Designing a nanobody against a DUF2250 domain-containing protein from Thermococci

The target, a DUF2250 domain-containing protein: MAKSPKLMALLKLIDDLGENAYWPQIVNKANNYGLKFIELRPLLEYALKKGYVREEGEIYVINVKIKR

The starting nanobody binder, numbered sequentially rather than by an antibody scheme: QVQLVESGGGLVQAGGSLRLSCAASGSTFSSYEIGWYRQAPGKQRDFLAVISSGGITGYADSVKGRFTISRDNAKNTAYLQMNSLKVEDTAVYYCAAHKLGSPTESYWGQGTQVTVSS

Predicted complex (target, then binder):
């Protein structure tokens, strides 16, 4: 499945947060990336399932290259 | 598994403050993210605040600056300090415990009523 604009926004947010990509920080910054709270959990679960993102301890880490 | 009980709700005048508590029983409270939500009659449950196991907080835009989430892992308790309350804040307030990245391992309290009168 192709990456949607919303999925790309989430991936960019996670990449921008780097070592601070805790769920609460994703929540705090989501609006700056055009993401609503209700969209976050489904997008994140999809990204985890597809391997675009992985968990390392309490943070999320990007597994793909993000074009800036 | 974790069981959660909310307390501290009640009737308060607009402009007032309340502090809600979310007491957990069972082991491993410190490993869960804790969230606060509310639901007014006839409305969907709204997200308010979340705190990670390590104390990092996040808020819905609608409550930033008025509500503060905190936790005390030694007491197995999370808190929601609510200031500058408005009539629109009237709802049943729920706490929930979440495992990171898994909505299927969410545990919910029974709720506590908050009523804000003008």
């Amino acid at each position: 499945m192709a990456k949607s604009p919303k999925l790309m926004a989430l991936l960019k947010l996670i990449d921008d947060l780097g070592e601070n990509a805790y769920w609460p920080q994703i929540v705090n910054k989501a609006n700056n990336y055009g993401l609503k709270f209700i969209e976050l959990r489904p997008l994140l679960e999809y990204a985890l399932k597809k391997g675009y993102v992985r968990e390392e301890g309490e943070i999320y880490v990007i597994n793909v290259k993000i074009k800036r | 598994q974790v069981q959660l009980v909310e307390s501290g709700g009640g009737l308060v005048q607009a402009g007032g403050s309340l502090r809600l508590s979310c007491a957990a029983s069972g082991s491993t409270f410190s490993s869960y993210e804790i969230g606060w939500y509310r639901q007014a009659p006839g409305k969907q449950r709204d997200f308010l605040a979340v705190i990670s196991s390590g104390g990092i907080t996040g808020y819905a835009d609608s409550v930033k600056g008025r509500f503060t989430i905190s936790r005390d892992n030694a007491k197995n308790t999370a808190y929601l300090q609510m200031n500058s309350l408005k009539v629109e804040d009237t709802a049943v307030y729920y706490c929930a415990a979440h495992k990171l990245g898994s909505p299927t391992e969410s545990y919910w309290g029974q709720g506590t009523q908050v009523t804000v009168s003008s």

All structures and changes in binding described here were computed, not measured.

Step 1. With I56W in CDR2, predicted binding was far weaker than for the starting design. The isoleucine had rested against the target's Y22, P24 and Q25, whereas the tryptophan variant could not be placed reliably. The indole was probably too bulky for that patch.

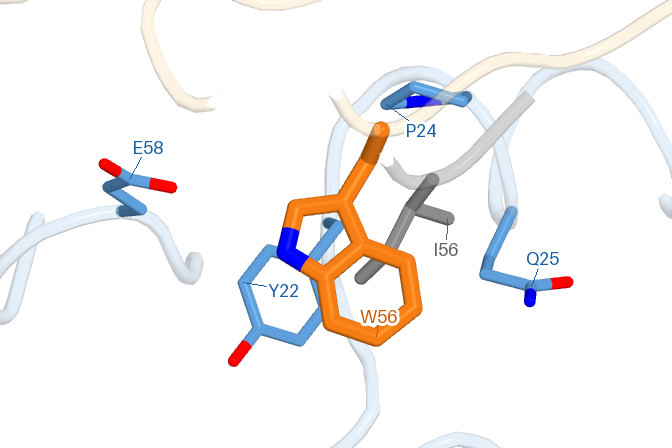
I56W beside target Y22, P24, Q25 and E58, with the old side chain gray, the new one orange and target residues blue. Only one of the repeated predictions is pictured each time, with dashes for its possible hydrogen bonds; the text counts only contacts that most of the models share.

Step 2. S53G in CDR2 was computed to be favorable and became the incumbent. The serine's hydrogen bond to target E58 gave way to a glancing contact. Elsewhere, binder E33 gained a salt bridge with target R41, and the backbone of binder G101 a hydrogen bond to target E55. Glycine's flexibility may have let the binder settle differently, outweighing the lost bond.

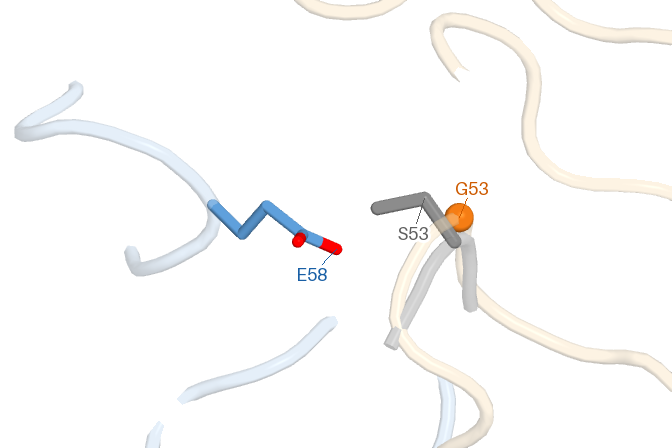
S53G near target E58.

Step 3. G101P in CDR3 scored below the incumbent. The glycine backbone had bonded to target E55, while proline only grazed target L48 and Y60. Proline has no amide hydrogen to donate and restricts the backbone, either of which could explain the loss.

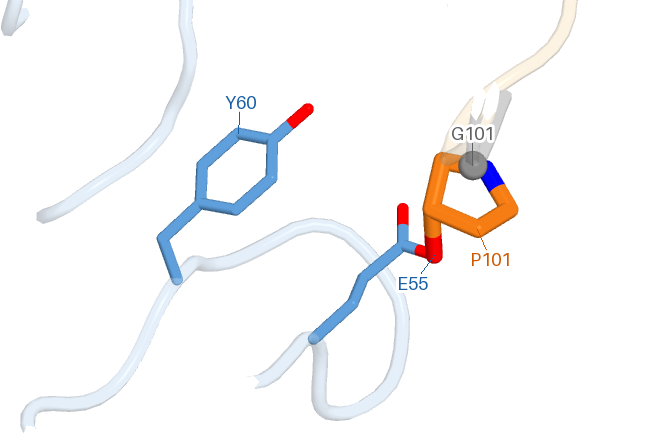
G101P with target E55 and Y60.

Step 4. Computed binding went down sharply with G58V in CDR2. The glycine had lightly touched target P24 and N28, and valine left no dependable model of the complex. This position lies between binder T57 and Y59, whose backbones bonded to target N28, so a side chain may have obstructed that close approach.

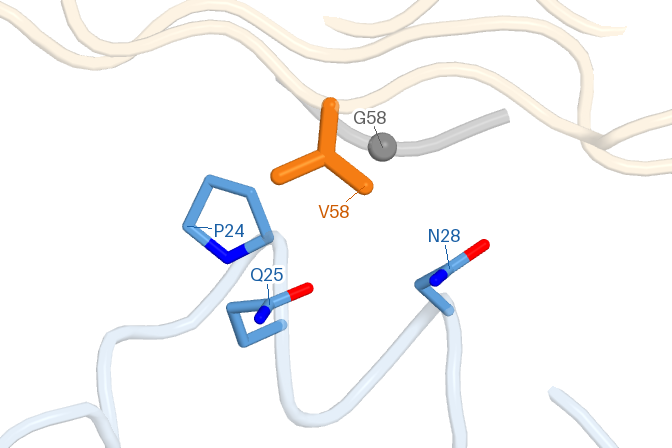
G58V with target P24, Q25 and N28.

Step 5. T57H, also in CDR2, was far inferior by the score. Threonine had bonded to target N28 through its backbone, and with histidine the binding mode became uncertain. A backbone bond does not explain a side-chain preference, though the β-branched threonine may have helped hold the strand in shape.

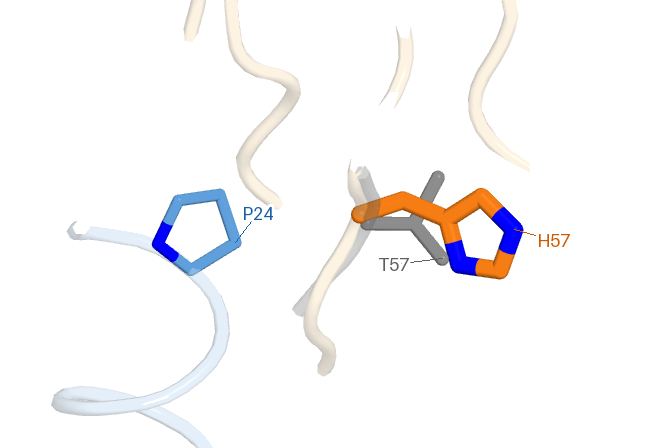
T57H near target P24.

Step 6. G53D made predicted binding much weaker. The CDR2 glycine had just brushed target E58, and the aspartate variant found no convincing placement. Repulsion between neighboring carboxylates is a plausible cause, and would explain why neutral serine had been tolerated here.

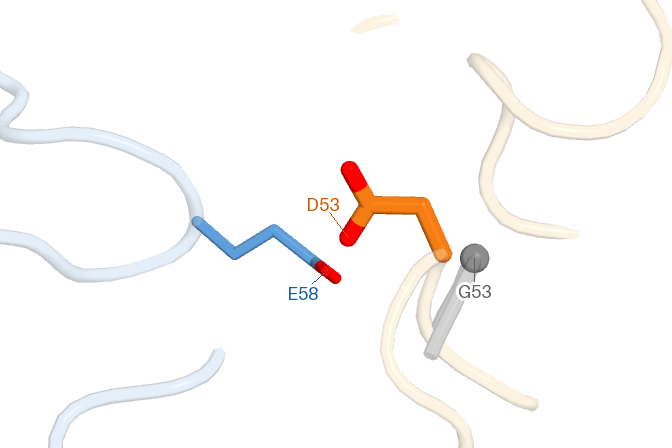
G53D near target E58, with the variant laid onto the earlier design's pose.

Step 7. H98W in CDR3 was computed to be strongly unfavorable. Histidine had lain against target R41, but the tryptophan complex could not be modelled with confidence. Aromatic rings often pair well with arginine, so the size of the fused rings is the likelier obstacle.

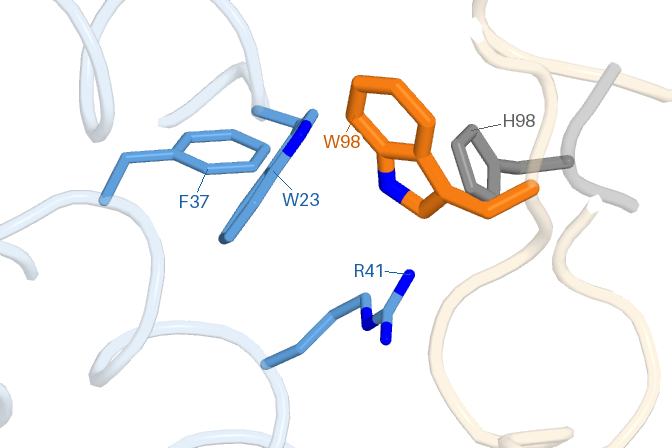
H98W among target W23, F37 and R41.

Step 8. The CDR2 pair I51L+G58A scored far below the incumbent. Binder I51 had made only marginal contact with target P24, and G58 with target P24 and N28. No trustworthy pose remained. Even a methyl group may be too much at position 58, but the two swaps could not be separated.

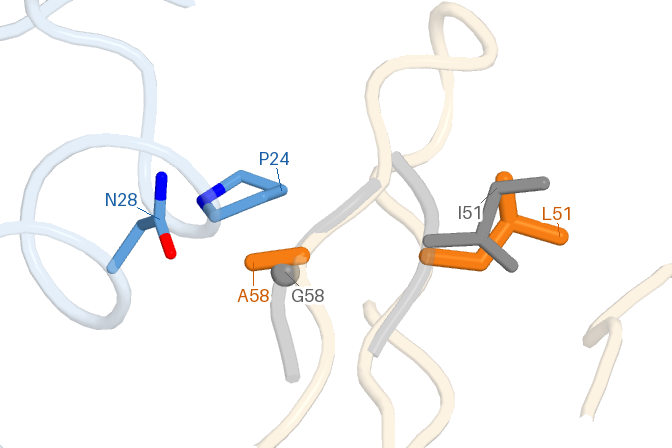
I51L+G58A with target P24 and N28.

Step 9. With S106D in CDR3, computed binding went up greatly, and the swap joined S53G in the incumbent. Serine had made no lasting contact, whereas aspartate formed a salt bridge with target R41. Binder E33 gave up its own bridge to that arginine, and binder H98 switched from packing against it to hydrogen bonding. Binder L100 also reached target W23, and binder S52 bonded to target E58. Position 106 appears to be the better place from which to offer R41 a negative charge.

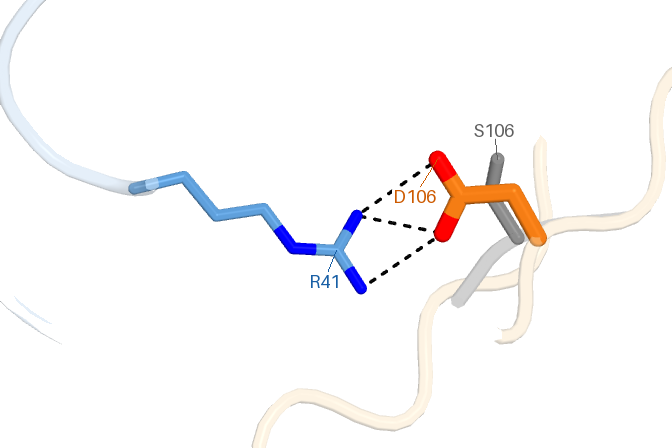
S106D with target R41.

Step 10. G58N in CDR2 was strongly unfavorable in the computation. Glycine's light contacts with target P24 and N28 again gave way to an unresolved binding mode. A polar side chain had now fared like a hydrophobic one, suggesting a lack of room or a backbone shape that needs glycine.

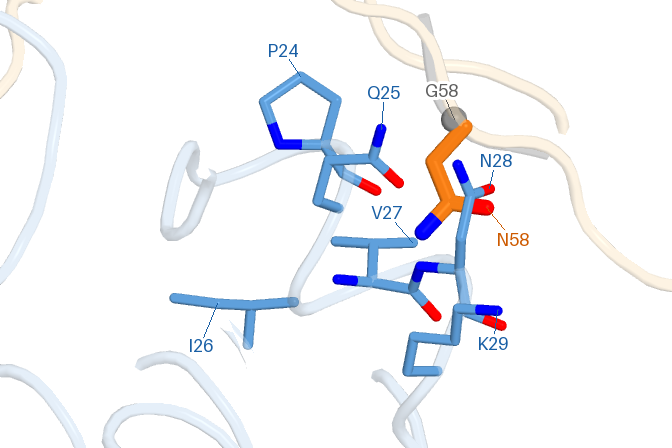
G58N beside target P24, Q25, I26, V27, N28 and K29, with the variant laid onto the earlier design's pose.

Step 11. Predicted binding was much weaker for V50T+I56L in CDR2. Threonine kept valine's contacts with target W23 and P24 but lost V27, while leucine kept isoleucine's contacts with target Y22 and P24 but lost Q25. The bonds from binder S52 and the G54 backbone to target E58 also disappeared. Added polarity at 50 or altered branching at 56 could have loosened the loop's fit, but neither swap was tried alone.

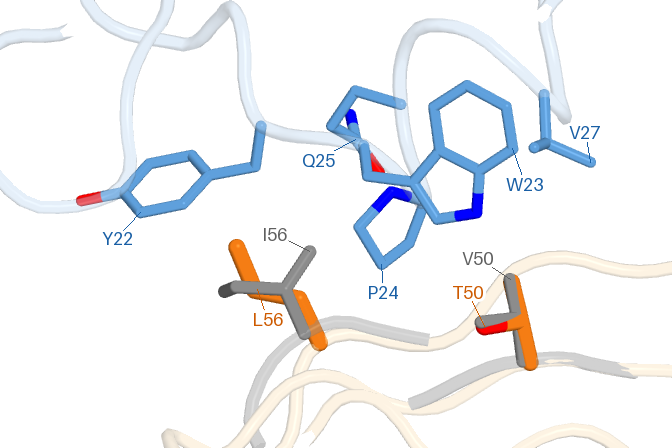
V50T+I56L with target Y22, W23, P24, Q25 and V27.

Step 12. D106Q in CDR3 scored well below the incumbent, by a large margin. The salt bridge with target R41 vanished, and glutamine made no persistent contact. Binder E33 resumed its bridge and H98 its packing with R41, while binder L100 lost touch with target W23 and R41. This largely undid step 9, supporting the inference that charge mattered here and polarity alone was insufficient.

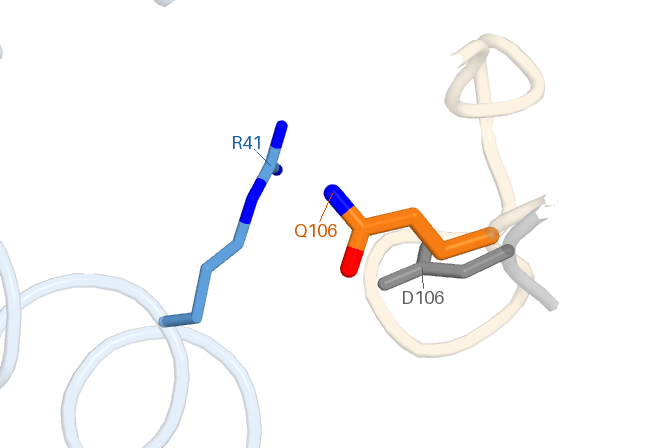
D106Q with target R41.

Step 13. Computed binding fell steeply with K99E in CDR3. Lysine had only skimmed target R41, and the glutamate variant had no credible pose. So slight a contact does not explain the result, although the charge reversal may have disturbed the loop carrying binder D106. Adding an acid near R41 in the model was evidently not enough.

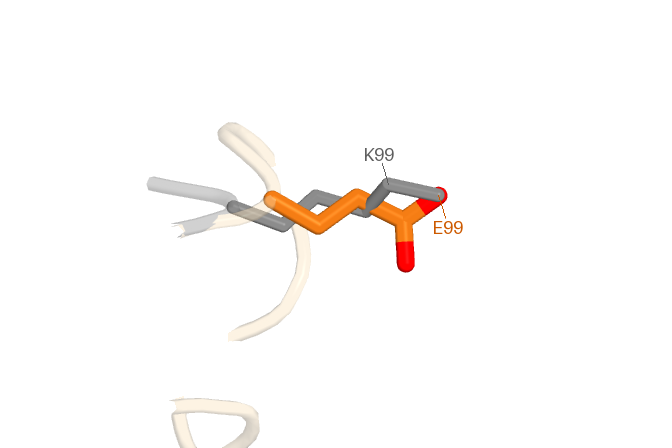
K99E, with no target residue close enough to be drawn.

Step 14. G58E+D106Y, spanning CDR2 and CDR3, was far inferior by the score. It replaced both the glycine beside target P24 and N28 and the aspartate paired with target R41, and the complex could no longer be placed with assurance. Other single swaps at each position had been costly, so either change might have sufficed.

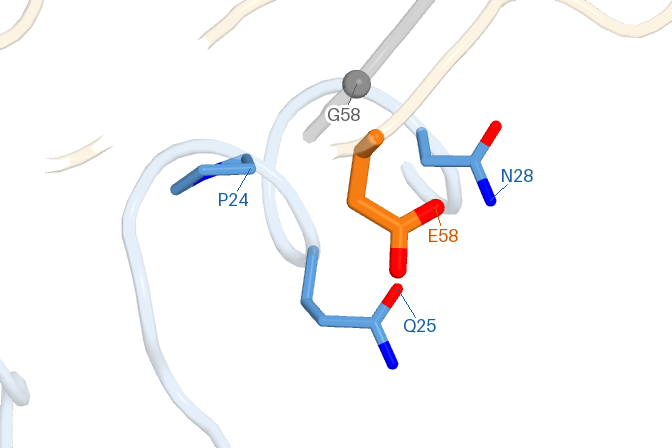
G58E with target P24, Q25 and N28.

Step 15. G54Q in CDR2 left predicted binding essentially unchanged, and the incumbent stayed. Glycine had bonded to target E58 through its backbone. Glutamine instead lay against E58 and hydrogen bonded to target Y22, while the backbone of binder G53 took up a bond to E58. The exchange seems to have been about even.

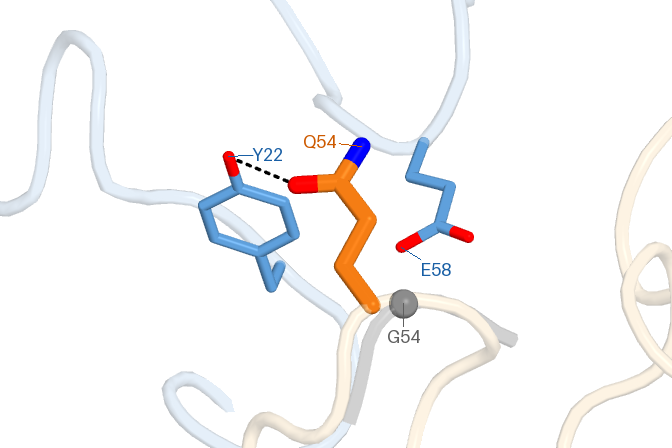
G54Q with target Y22 and E58.

Step 16. E33Q+H98F, in CDR1 and CDR3, scored above the incumbent, and both swaps were carried forward. Glutamine kept glutamate's contact with target W23. Phenylalanine traded histidine's hydrogen bond to target R41 for packing against both W23 and R41. Its single ring may fit where tryptophan's did not, and the charge at 33 may have been dispensable once binder D106 held R41. Neither swap can be credited alone.

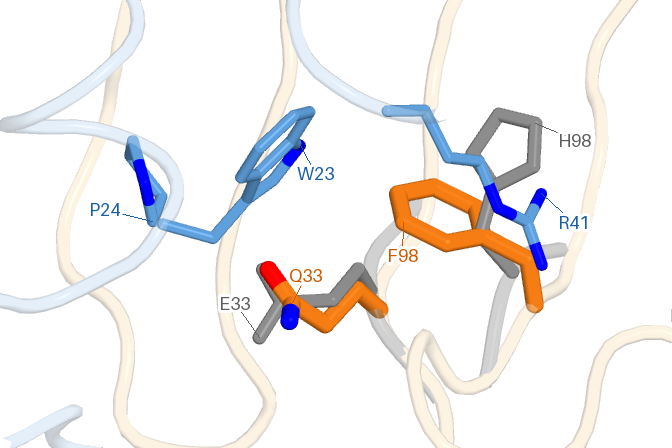
E33Q+H98F with target W23, P24 and R41.

Step 17. S52T in CDR2 was computed to be unfavorable. Like serine, threonine contacted target P24 and hydrogen bonded to target E58, and binder P103 gained contact with target E45. However, binder V50 lost target V27, binder I56 lost target Q25, and the binder T57 backbone lost its bond to target N28. The extra methyl group may have nudged CDR2 away from that helix.

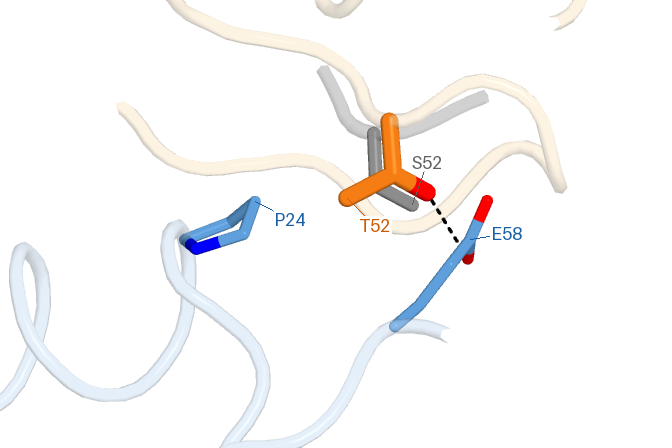
S52T with target P24 and E58.

Step 18. With L100R in CDR3, predicted binding was far weaker. Leucine had nestled among target W23, R41, L44 and Y60. Arginine instead formed a salt bridge with target E55, and the binder G101 backbone bonded to target Y60. Meanwhile, binder V50 lost target V27, and the backbone bonds from binder G54 to target E58 and from binder K99 to target R41 were lost. The new polar contacts apparently could not repay vacating a largely hydrophobic site.

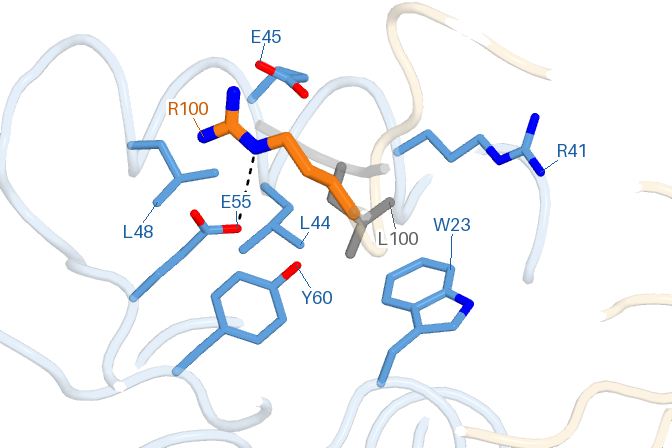
L100R with target W23, R41, L44, E45, L48, E55 and Y60.

Step 19. I51W in CDR2 sent computed binding far down. Isoleucine had scarcely met target P24, and tryptophan yielded no reliable complex. This position usually points into the nanobody's core, so a large ring may have distorted the support for CDR2.

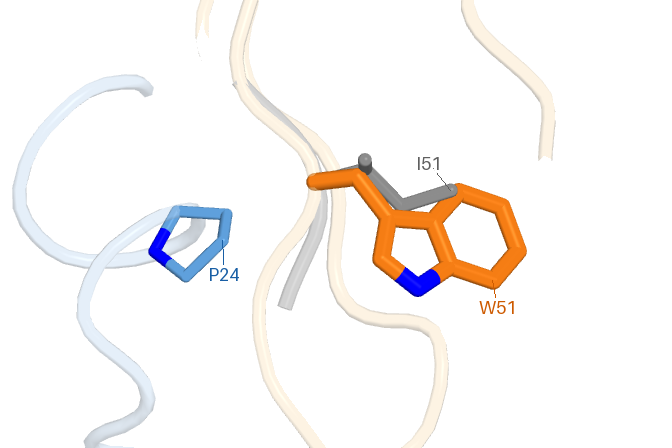
I51W near target P24, with the variant laid onto the earlier design's pose.

The best design overall was the incumbent from step 16, carrying E33Q+S53G+H98F+S106D. Its predicted binding was far stronger than that of the start, and its interface was modelled with confidence.

Its sequence: QVQLVESGGGLVQAGGSLRLSCAASGSTFSSYQIGWYRQAPGKQRDFLAVISGGGITGYADSVKGRFTISRDNAKNTAYLQMNSLKVEDTAVYYCAAFKLGSPTEDYWGQGTQVTVSS

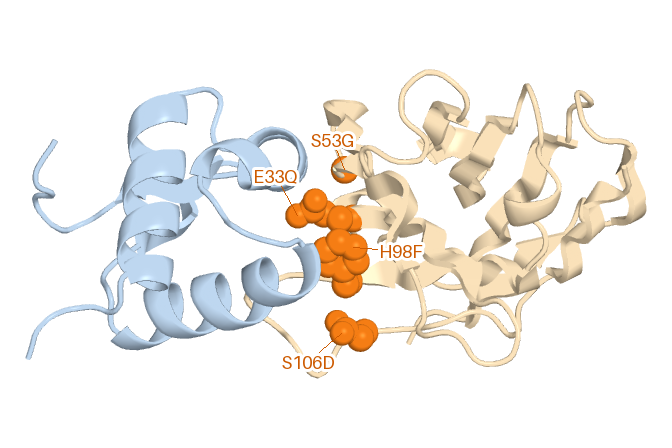
The whole final complex, with the target pale blue, the binder pale orange and the side chains that differ from the start as orange spheres.

Against this target, the predictions favored a CDR3 built around target R41 and W23: a negative charge at binder 106 to pair with R41, leucine at 100 against W23, R41, L44 and Y60, and a backbone bond from K99 to R41. Phenylalanine at binder 98 and glutamine at 33, both touching W23, were favored as a pair.

In CDR2 they favored compact hydrophobic side chains, V50 and I56, over the target stretch from Y22 to V27. Binder S52 and the G54 backbone bonded to target E58, and the backbones of binder T57 and Y59 to target N28. Glycine was preferred at binder 53 and 58, while 54 also accepted glutamine. In the framework, binder Y37 and F47 covered target F37, F47 also touched target V27, and binder D61 bonded to target N31, though none of these was varied.

The predictions argued against any tested side chain at binder 58, tryptophan at 51, 56 or 98, added bulk at 52 or 57, acids at 53 or 99, proline at 101, arginine at 100, and removal of the charge at 106.